# Reshaping a nanobody interface against a bacterial DUF1330 domain-containing protein

Target sequence: MEKEILSFETIVGLQVKDEVLYTEYRKAMKPILEQYEGGFRYDFKIQEMLKSETKEPINRVFLIYFKNKESKLNFFADPEYKKVREKYFVPSVESTTQIAEYERFVD

Starting nanobody: QLQLVESGGGLVQAGGSLRLSCTASGSAYEMGWFRQGPGKEREFVAVIDTNSGSTYYVDSVKGRFTISRDNAKNTLYLQMNSLKSEDTAVYYCAAIDKPGLGGWDYWGKGTRVTVSS

Co-folded model of the target and the binder:
């Protein structure tokens, strides 16, 4: 008996080095993300990192979701997203950490 | 700069098989295949996590296509069986070199697959 997938979710930690430019990234990427039925469930600025499994610093943590893994893969391969990522994300973020990734099921 | 070179495309009759290869110039966090059919947008086909070996496929190719990787050769494969005319496309190898909110930043030039009916 197969469970129905509600969403495909990723918890990401970032070290943001330019908050103004990163804010522009979020504005530009949001309409594209919505075309792929994606969004954010949580988005935190981190005051202090008390414990970390890795050496990379983290000052931003968020949970991004998509309808399924296929939607995520197509979003990150979208040519318009690639332009937004190169213009805003890459110069504003020093490092990225994938904390967790999972399918969330109905029921 | 990670470089990706595809090979193995060609003309094949429906029901036939092809094996695509992609050689990478270095390590990648995640690798996969995308395709672009005539008059269509580029779409996801299959991916493999280079650490866990976990695979994921678009529904239309499940049971017919198999993605695999040879870590020692930095080579990605796509075994395509029971080919259909709708599989006609340019197939692209793509890679993410860092974990997290991954952008598919590295792409090959593609290899053409034509499935005749």
């Amino acid at each position: 008996m197969e469970k129905e997938i509600l969403s495909f979710e990723t918890i990401v930690g970032l070290q943001v080095k330019d908050e103004v430019l990163y804010t522009e990234y979020r504005k530009a990427m949001k309409p594209i993300l919505e075309q792929y039925e994606g969004g954010f469930r949580y988005d935190f600025k981190i005051q202090e990192m008390l414990k970390s499994e890795t050496k990379e610093p983290i000052n931003r943590v968020f949970l991004i979701y998509f309808k399924n893994k296929e939607s995520k893969l197509n979003f990150f391969a979208d040519p318009e997203y690639k332009k937004v990522r190169e213009k805003y994300f890459v110069p504003s973020v020093e490092s990225t950490t994938q904390i967790a990734e999972y399918e969330r099921f109905v029921d | 700069q990670l470089q990706l070179v595809e090979s193995g495309g060609g003309l094949v009759q429906a029901g036939g098989s092809l094996r695509l290869s992609c050689t990478a110039s270095g390590s990648a966090y995640e690798m996969g295949w995308f395709r672009q059919g005539p008059g269509k947008e580029r779409e996801f086909v299959a991916v493999i996590d280079t650490n866990s070996g976990s695979t994921y496929y678009v529904d239309s190719v499940k049971g017919r296509f198999t993605i695999s990787r040879d870590n020692a050769k930095n080579t990605l494969y796509l075994q395509m069986n029971s080919l259909k005319s709708e599989d006609t496309a340019v197939y692209y190898c793509a890679a993410i070199d860092k974990p997290g909110l991954g952008g598919w930043d590295y792409w090959g030039k593609g290899t053409r697959v034509t499935v005749s009916s």

The site combined a helical face of the target, from Lys69 to Phe89, with a largely hydrophobic strand surface around Val12, Phe62 and Thr96. Binder Phe44, Tyr56 and Val58 covered the region of target Glu70 and Leu73, while binder Leu101 reached the strands.

Structures and changes in binding were all computed, and none was measured experimentally. Numbering is sequential along each chain, without an antibody scheme. Each mutant was compared with the parent sequence, meaning the best design at that point, and only improvements were carried forward.

## Tyr29Arg + Tyr56Asn

Binder Tyr29 had no steady contact, whereas Tyr56 lay against target Lys69 and Leu73 and hydrogen-bonded to the Glu70 backbone. The model suggested that these swaps lowered affinity. Arg29 found no partner and Asn56 reached only Lys69, so losing the ring at 56 was the likelier cause.

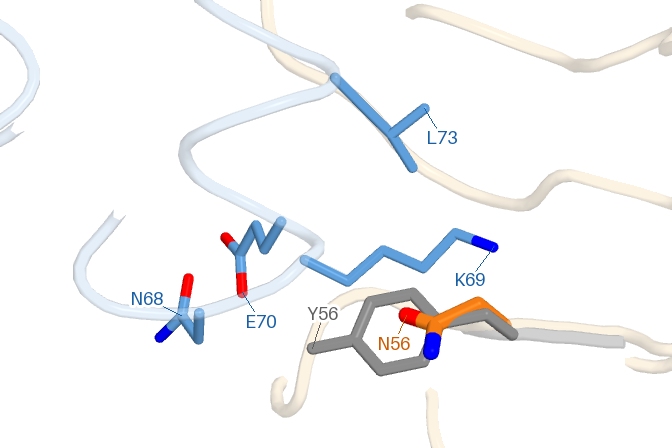
Tyr56Asn, with the old side chain gray, the new one orange, and target Lys69, Glu70 and Leu73 blue. Each close-up shows one of several predicted models, with close polar atoms joined by dashes; the description keeps to bonds found in a majority of the models.

## Glu30Tyr + Gly103Val

Binder Glu30 lacked a steady partner, and Gly103 grazed target Phe76 and Arg85. The predicted outcome was essentially no change. Tyr30 stayed free, Val103 met target Phe76, Tyr81 and Arg85, and binder Trp104 gained a hydrogen bond to the target's Leu73 backbone, all without evident benefit.

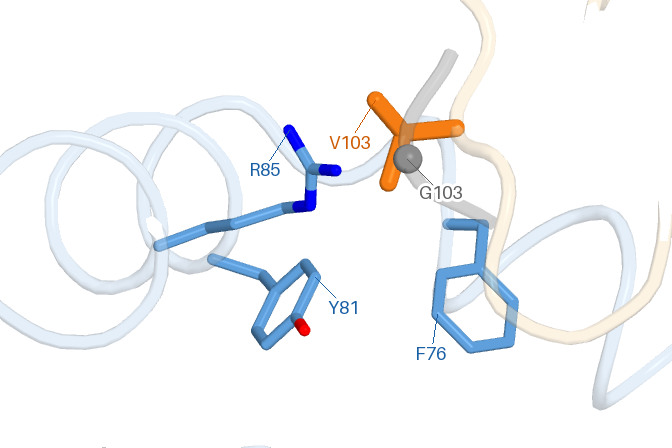
Gly103Val beside target Phe76, Tyr81 and Arg85.

## Tyr56Gln + Leu101Val

Binder Tyr56 covered the helical face; Leu101 touched target Val12, Phe62 and Phe76, its backbone hydrogen-bonding to Arg85. This mutant formed a weaker modelled interaction than the parent sequence. Gln56 retained only target Lys69, Val101 lost Phe62 and Arg85, and binder Arg42 lost its hydrogen bond to target Ala77. Reduced packing at either position may have contributed.

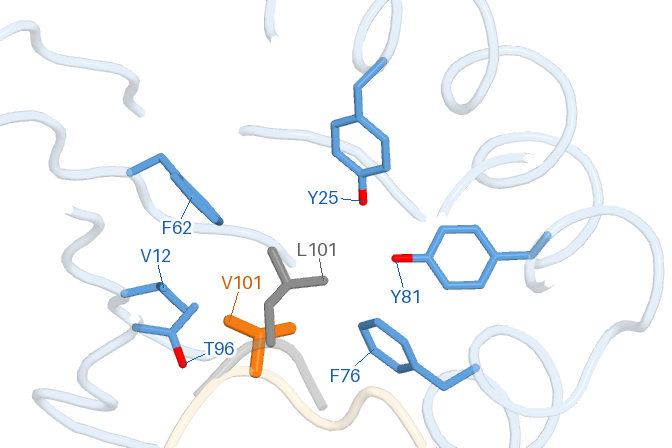
Leu101Val among target Val12, Phe62 and Phe76.

## Tyr56Gln + Leu101Tyr

These swaps again replaced binder Tyr56 on the helix and Leu101 on the strands. Per the model, binding moved neither up nor down appreciably. Tyr101 kept leucine's contacts, added target Ile64, Phe89 and Thr96, and hydrogen-bonded to Tyr25. With Gln56 common to both mutants, tyrosine outperformed valine at 101, probably by filling more of this hydrophobic pocket.

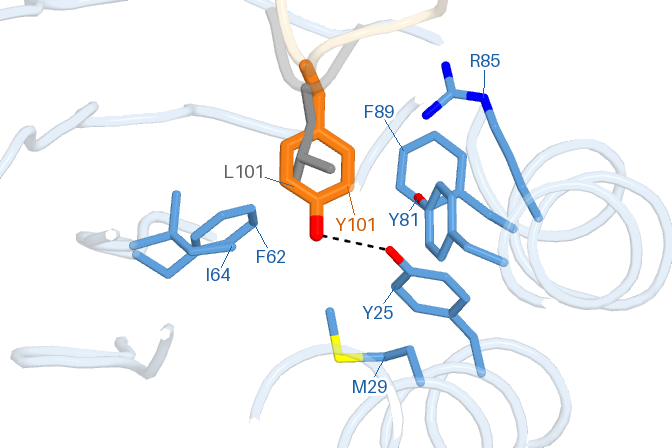
Leu101Tyr among target Tyr25, Phe62, Ile64 and Phe89.

## Glu30Asp + Gly103Gln

Binder Glu30 was unengaged, and Gly103 skimmed target Phe76 and Arg85. Introducing these swaps was predicted to leave binding intact. Asp30 remained unengaged and Gln103 settled against both target residues, but binder Leu101 slipped from target Phe62, perhaps cancelling any gain.

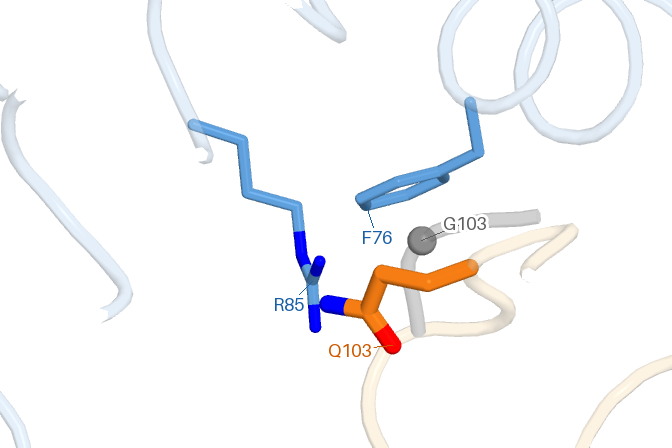
Gly103Gln beside target Phe76 and Arg85.

## Tyr29Leu + Gly100His

Binder Tyr29 had no lasting contact, and Gly100 brushed target Thr96 and Gln98. The model left affinity about where it was. Leu29 stayed free, while His100 touched Thr96 and hydrogen-bonded to target Arg85, an interaction that may only have replaced bonds to water.

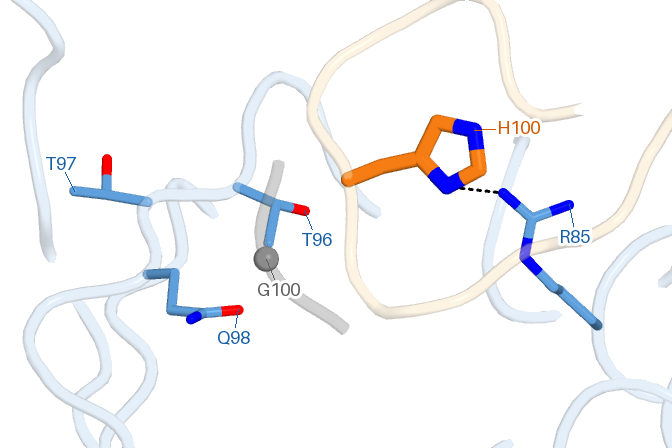
Gly100His near target Arg85, Thr96 and Gln98.

## Tyr56Arg + Pro99Leu

Binder Tyr56 engaged target Lys69, Glu70 and Leu73, while Pro99 had no steady partner. The computed outcome was a large loss. The binder could not be placed reliably, so its new contacts were unknown. Positive charge near Lys69 or a loop loosened by losing proline could have been responsible.

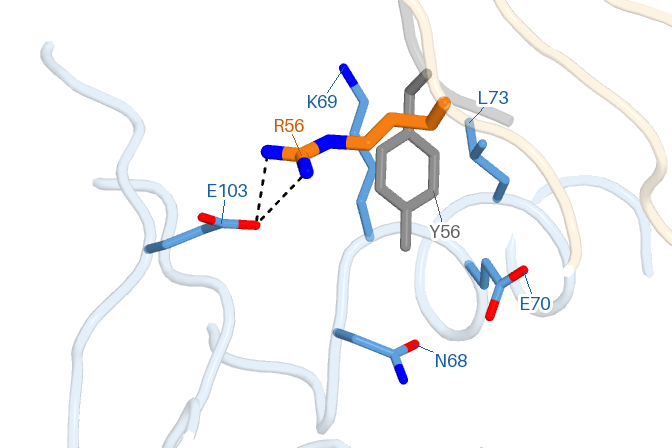
Tyr56Arg near target Lys69, Glu70 and Leu73.

## Tyr29Phe + Glu30Ile

Neither binder Tyr29 nor Glu30 touched the target consistently. Carrying these swaps, the binder formed a weaker predicted interaction than the parent sequence. Its placement was uncertain, and the original contacts did not explain the loss.

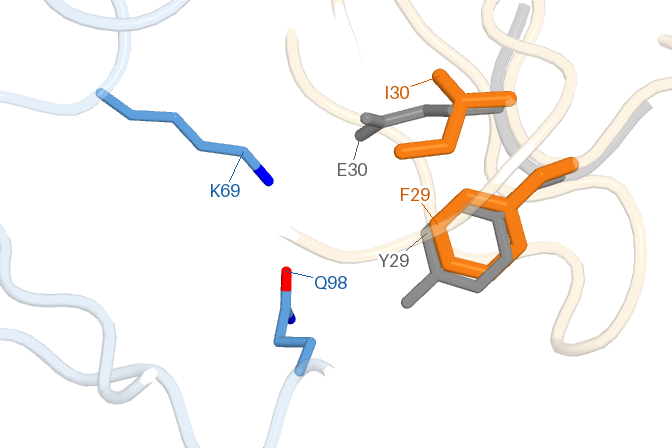
Tyr29Phe + Glu30Ile with target Lys69 and Gln98.

## Leu101Met + Trp104Phe

Binder Leu101 occupied the pocket, and Trp104 rested on target Phe76 and Ala77. Per the model, binding moved upward, and this mutant became the parent sequence. Met101 extended to target Phe89 and Thr96, while Phe104 added Leu73 and a backbone-to-backbone hydrogen bond with Phe76. Binder Glu30 gained a salt bridge to target Lys69, and the Gly100 backbone bonded to target Gln98. A flexible chain and a smaller ring plausibly seated the loop better, though their effects were not separated.

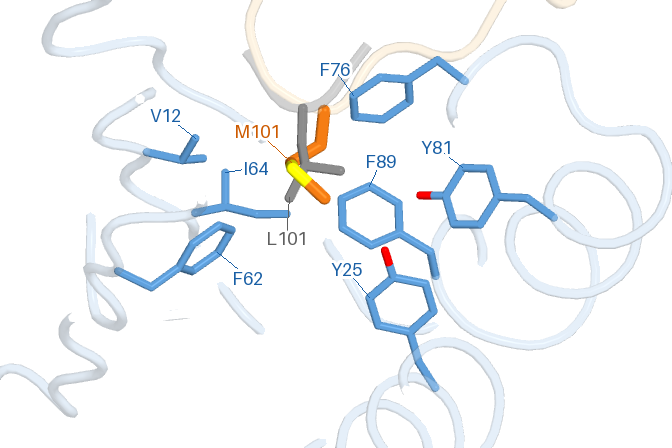
Leu101Met among target Val12, Phe62, Phe76 and Phe89.

## Tyr29Arg + Val47Leu

Binder Tyr29 now grazed target Gln98, and Val47 touched target Leu73. Introducing these swaps lowered predicted binding. Arg29 was unengaged and Leu47 still met Leu73, but the binder's Glu30 salt bridge and Tyr56 hydrogen bond disappeared. Extra bulk at 47 or the new charge may have shifted that edge.

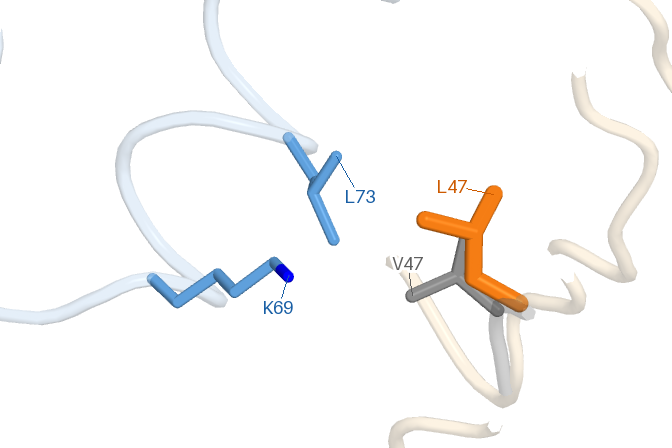
Val47Leu beside target Lys69 and Leu73.

## Gly100Tyr + Phe104Ala

Binder Gly100 bonded to target Gln98, and Phe104 covered target Leu73, Phe76 and Ala77. The model suggested far lower affinity and gave no dependable arrangement. Removing the ring at 104 probably sacrificed packing, and tyrosine may have crowded position 100.

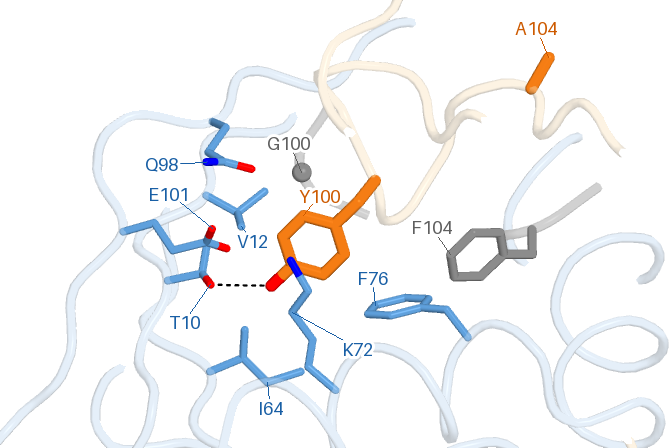
Gly100Tyr + Phe104Ala with target Val12, Phe76 and Gln98.

## Met101Tyr + Gly103Val

Binder Met101 filled the pocket, while Gly103 lightly touched target Phe76 and Arg85. The predicted outcome was a loss. Tyr101 kept methionine's partners and Val103 pressed against Phe76 and Arg85, but binder Phe104 lost its hold on target Phe76 and Ala77. Each new residue had appeared in a neutral mutant earlier; together in this loop, their bulk seemingly displaced Phe104.

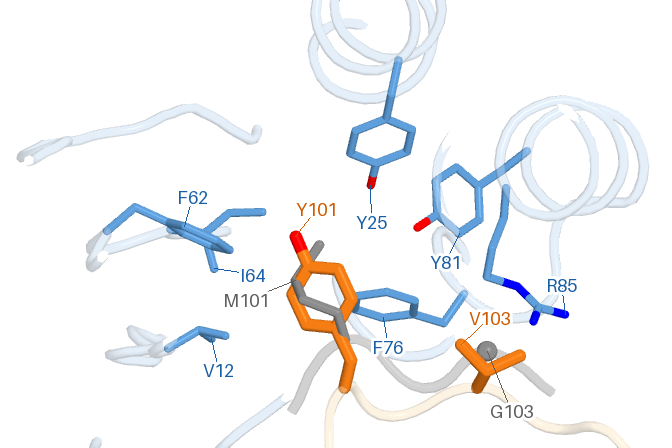
Met101Tyr + Gly103Val among target Val12, Phe62, Phe76 and Arg85.

## Gly100Val + Phe104Tyr

Binder Gly100 and Phe104 made backbone hydrogen bonds to target Gln98 and Phe76, respectively. This mutant's modelled interaction was weaker than that of the parent sequence. Tyr104 preserved the ring's contacts, and Val100 spread over target Val12 and Thr96 through Gln98. However, the binder's Glu30 salt bridge broke, Tyr56 left target Glu70, and binder Glu43 approached that like charge, suggesting an unfavorable shift of the whole binder.

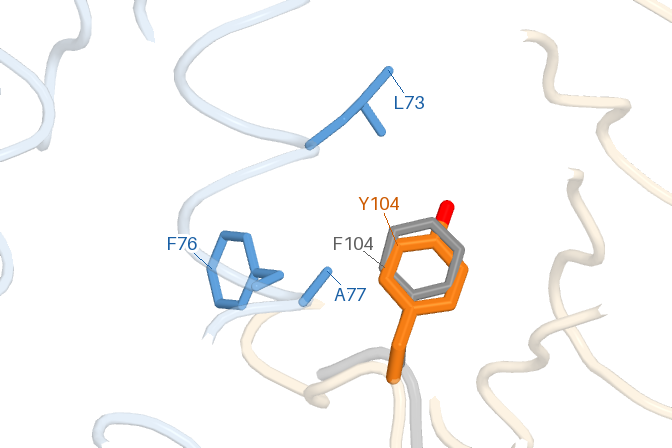
Phe104Tyr against target Leu73, Phe76 and Ala77.

## Glu30Leu + Tyr56Phe

Binder Glu30 paired with target Lys69, and Tyr56 lay on the helix, hydrogen-bonded to target Glu70. Computed binding moved upward, making this the parent sequence. Both polar links vanished, but Phe56 still covered target Lys69, Glu70 and Leu73, and Leu30 brushed Leu73. The ring apparently mattered more than its hydroxyl, and nonpolar groups may have been cheaper to remove from water.

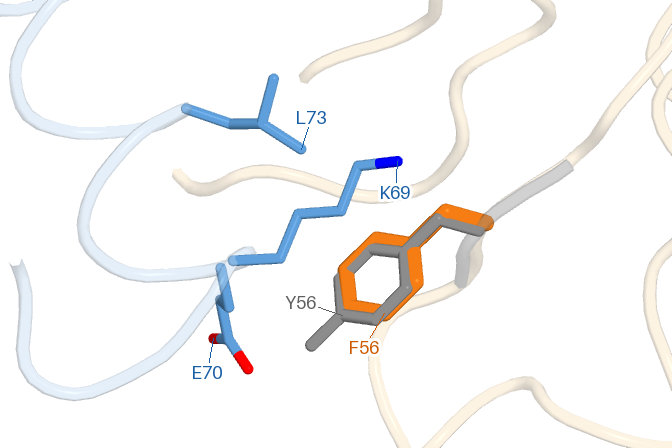
Tyr56Phe against target Lys69, Glu70 and Leu73.

## Gly100His + Asp105Tyr

Binder Gly100 bonded to target Gln98. Binder Asp105, though close to the target's acidic Glu86, formed a salt bridge with Arg85 and a backbone hydrogen bond to Lys82. Introducing the swaps sharply lowered predicted binding, leaving no trustworthy placement. Because His100 had been tolerated in an earlier background, losing the salt bridge was the likelier cause.

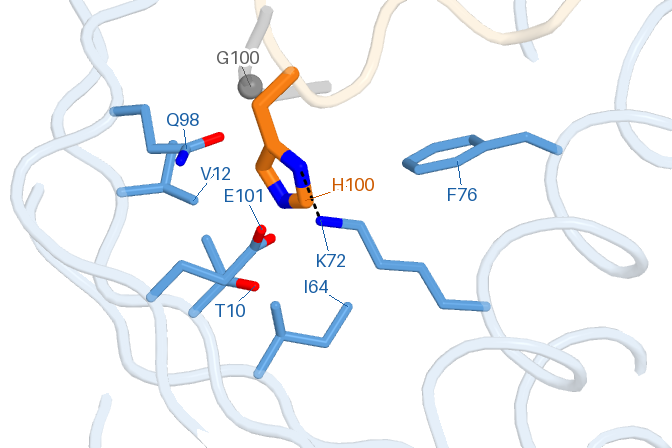
Gly100His near target Val12, Phe76 and Gln98.

## Pro99Asp + Phe104Val

Binder Pro99 skimmed target Thr96 and Gln98, and Phe104 spanned target Leu73, Phe76 and Ala77. The model suggested much lower affinity. Asp99 touched Thr96 and Val104 lost Leu73. Binder Met101 also left target Phe76 and Thr96, and binder Arg42 lost its hydrogen bond. Removing either the rigid proline or the aromatic ring could have unsettled the loop.

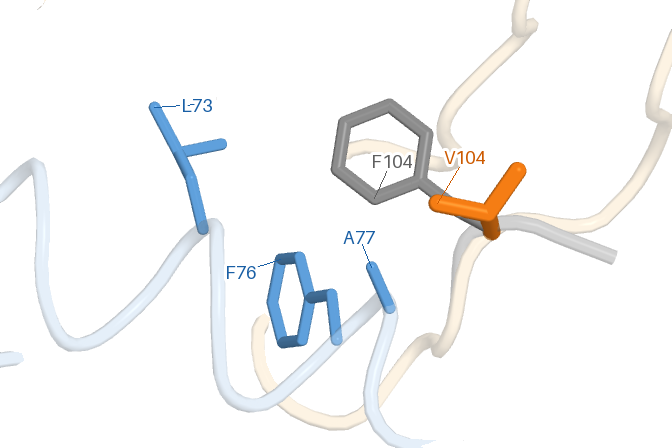
Phe104Val beside target Leu73, Phe76 and Ala77.

## Ile96Met + Gly103Ala

Binder Ile96 had no steady contact, and Gly103 only grazed target Phe76 and Arg85. The predicted outcome was an improvement, and both swaps were kept. Met96 reached Phe76 and Ala103 rested on Arg85. A longer, unbranched chain and a small methyl group probably added packing without crowding, though neither was tested alone.

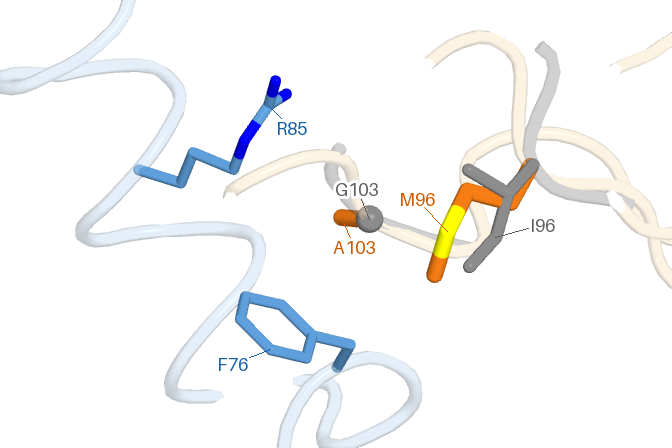
Ile96Met + Gly103Ala beside target Phe76 and Arg85.

## The resulting design and what the target favored

The best design carried Glu30Leu + Tyr56Phe + Ile96Met + Leu101Met + Gly103Ala + Trp104Phe. Its interface was modelled confidently, and its predicted binding was far better than that of the starting nanobody.

Final sequence: QLQLVESGGGLVQAGGSLRLSCTASGSAYLMGWFRQGPGKEREFVAVIDTNSGSTFYVDSVKGRFTISRDNAKNTLYLQMNSLKSEDTAVYYCAAMDKPGMGAFDYWGKGTRVTVSS

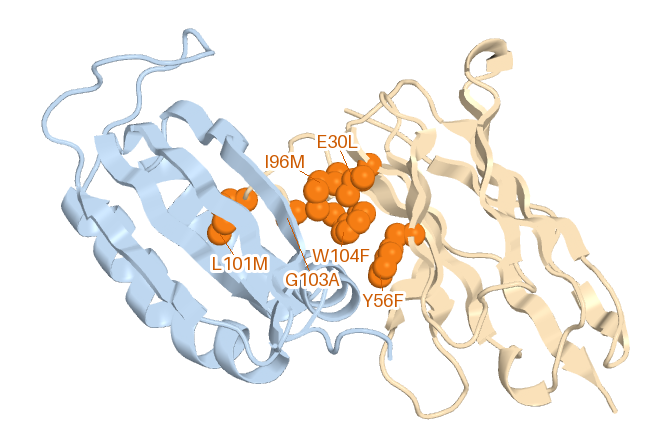
The final complex, with the target pale blue, the binder pale orange and the changed side chains as orange spheres.

The predictions favored hydrophobic coverage of target Leu73, Phe76 and the neighboring pocket. On the binder, that meant phenylalanine at 56 and 104 and a long, flexible methionine at 101, supported by Met96, a small Ala103 and a nonpolar Leu30. These gains came in pairs, so individual credit remained uncertain. The favored design also kept binder Phe34, Phe44, Val58 and Trp107 on the helical face, with polar links from binder Asp105 to target Arg85, Arg42 to the target's Ala77 backbone, and Gly100 to target Gln98.

The predictions disfavored mutants that removed the ring at 104, shortened 101, replaced Pro99 or Asp105, or enlarged 101 and 103 together. No mutant with a polar, nonaromatic residue at 56 or a larger residue at 100 improved. Added contacts were favored only when the rest of the interface stayed seated.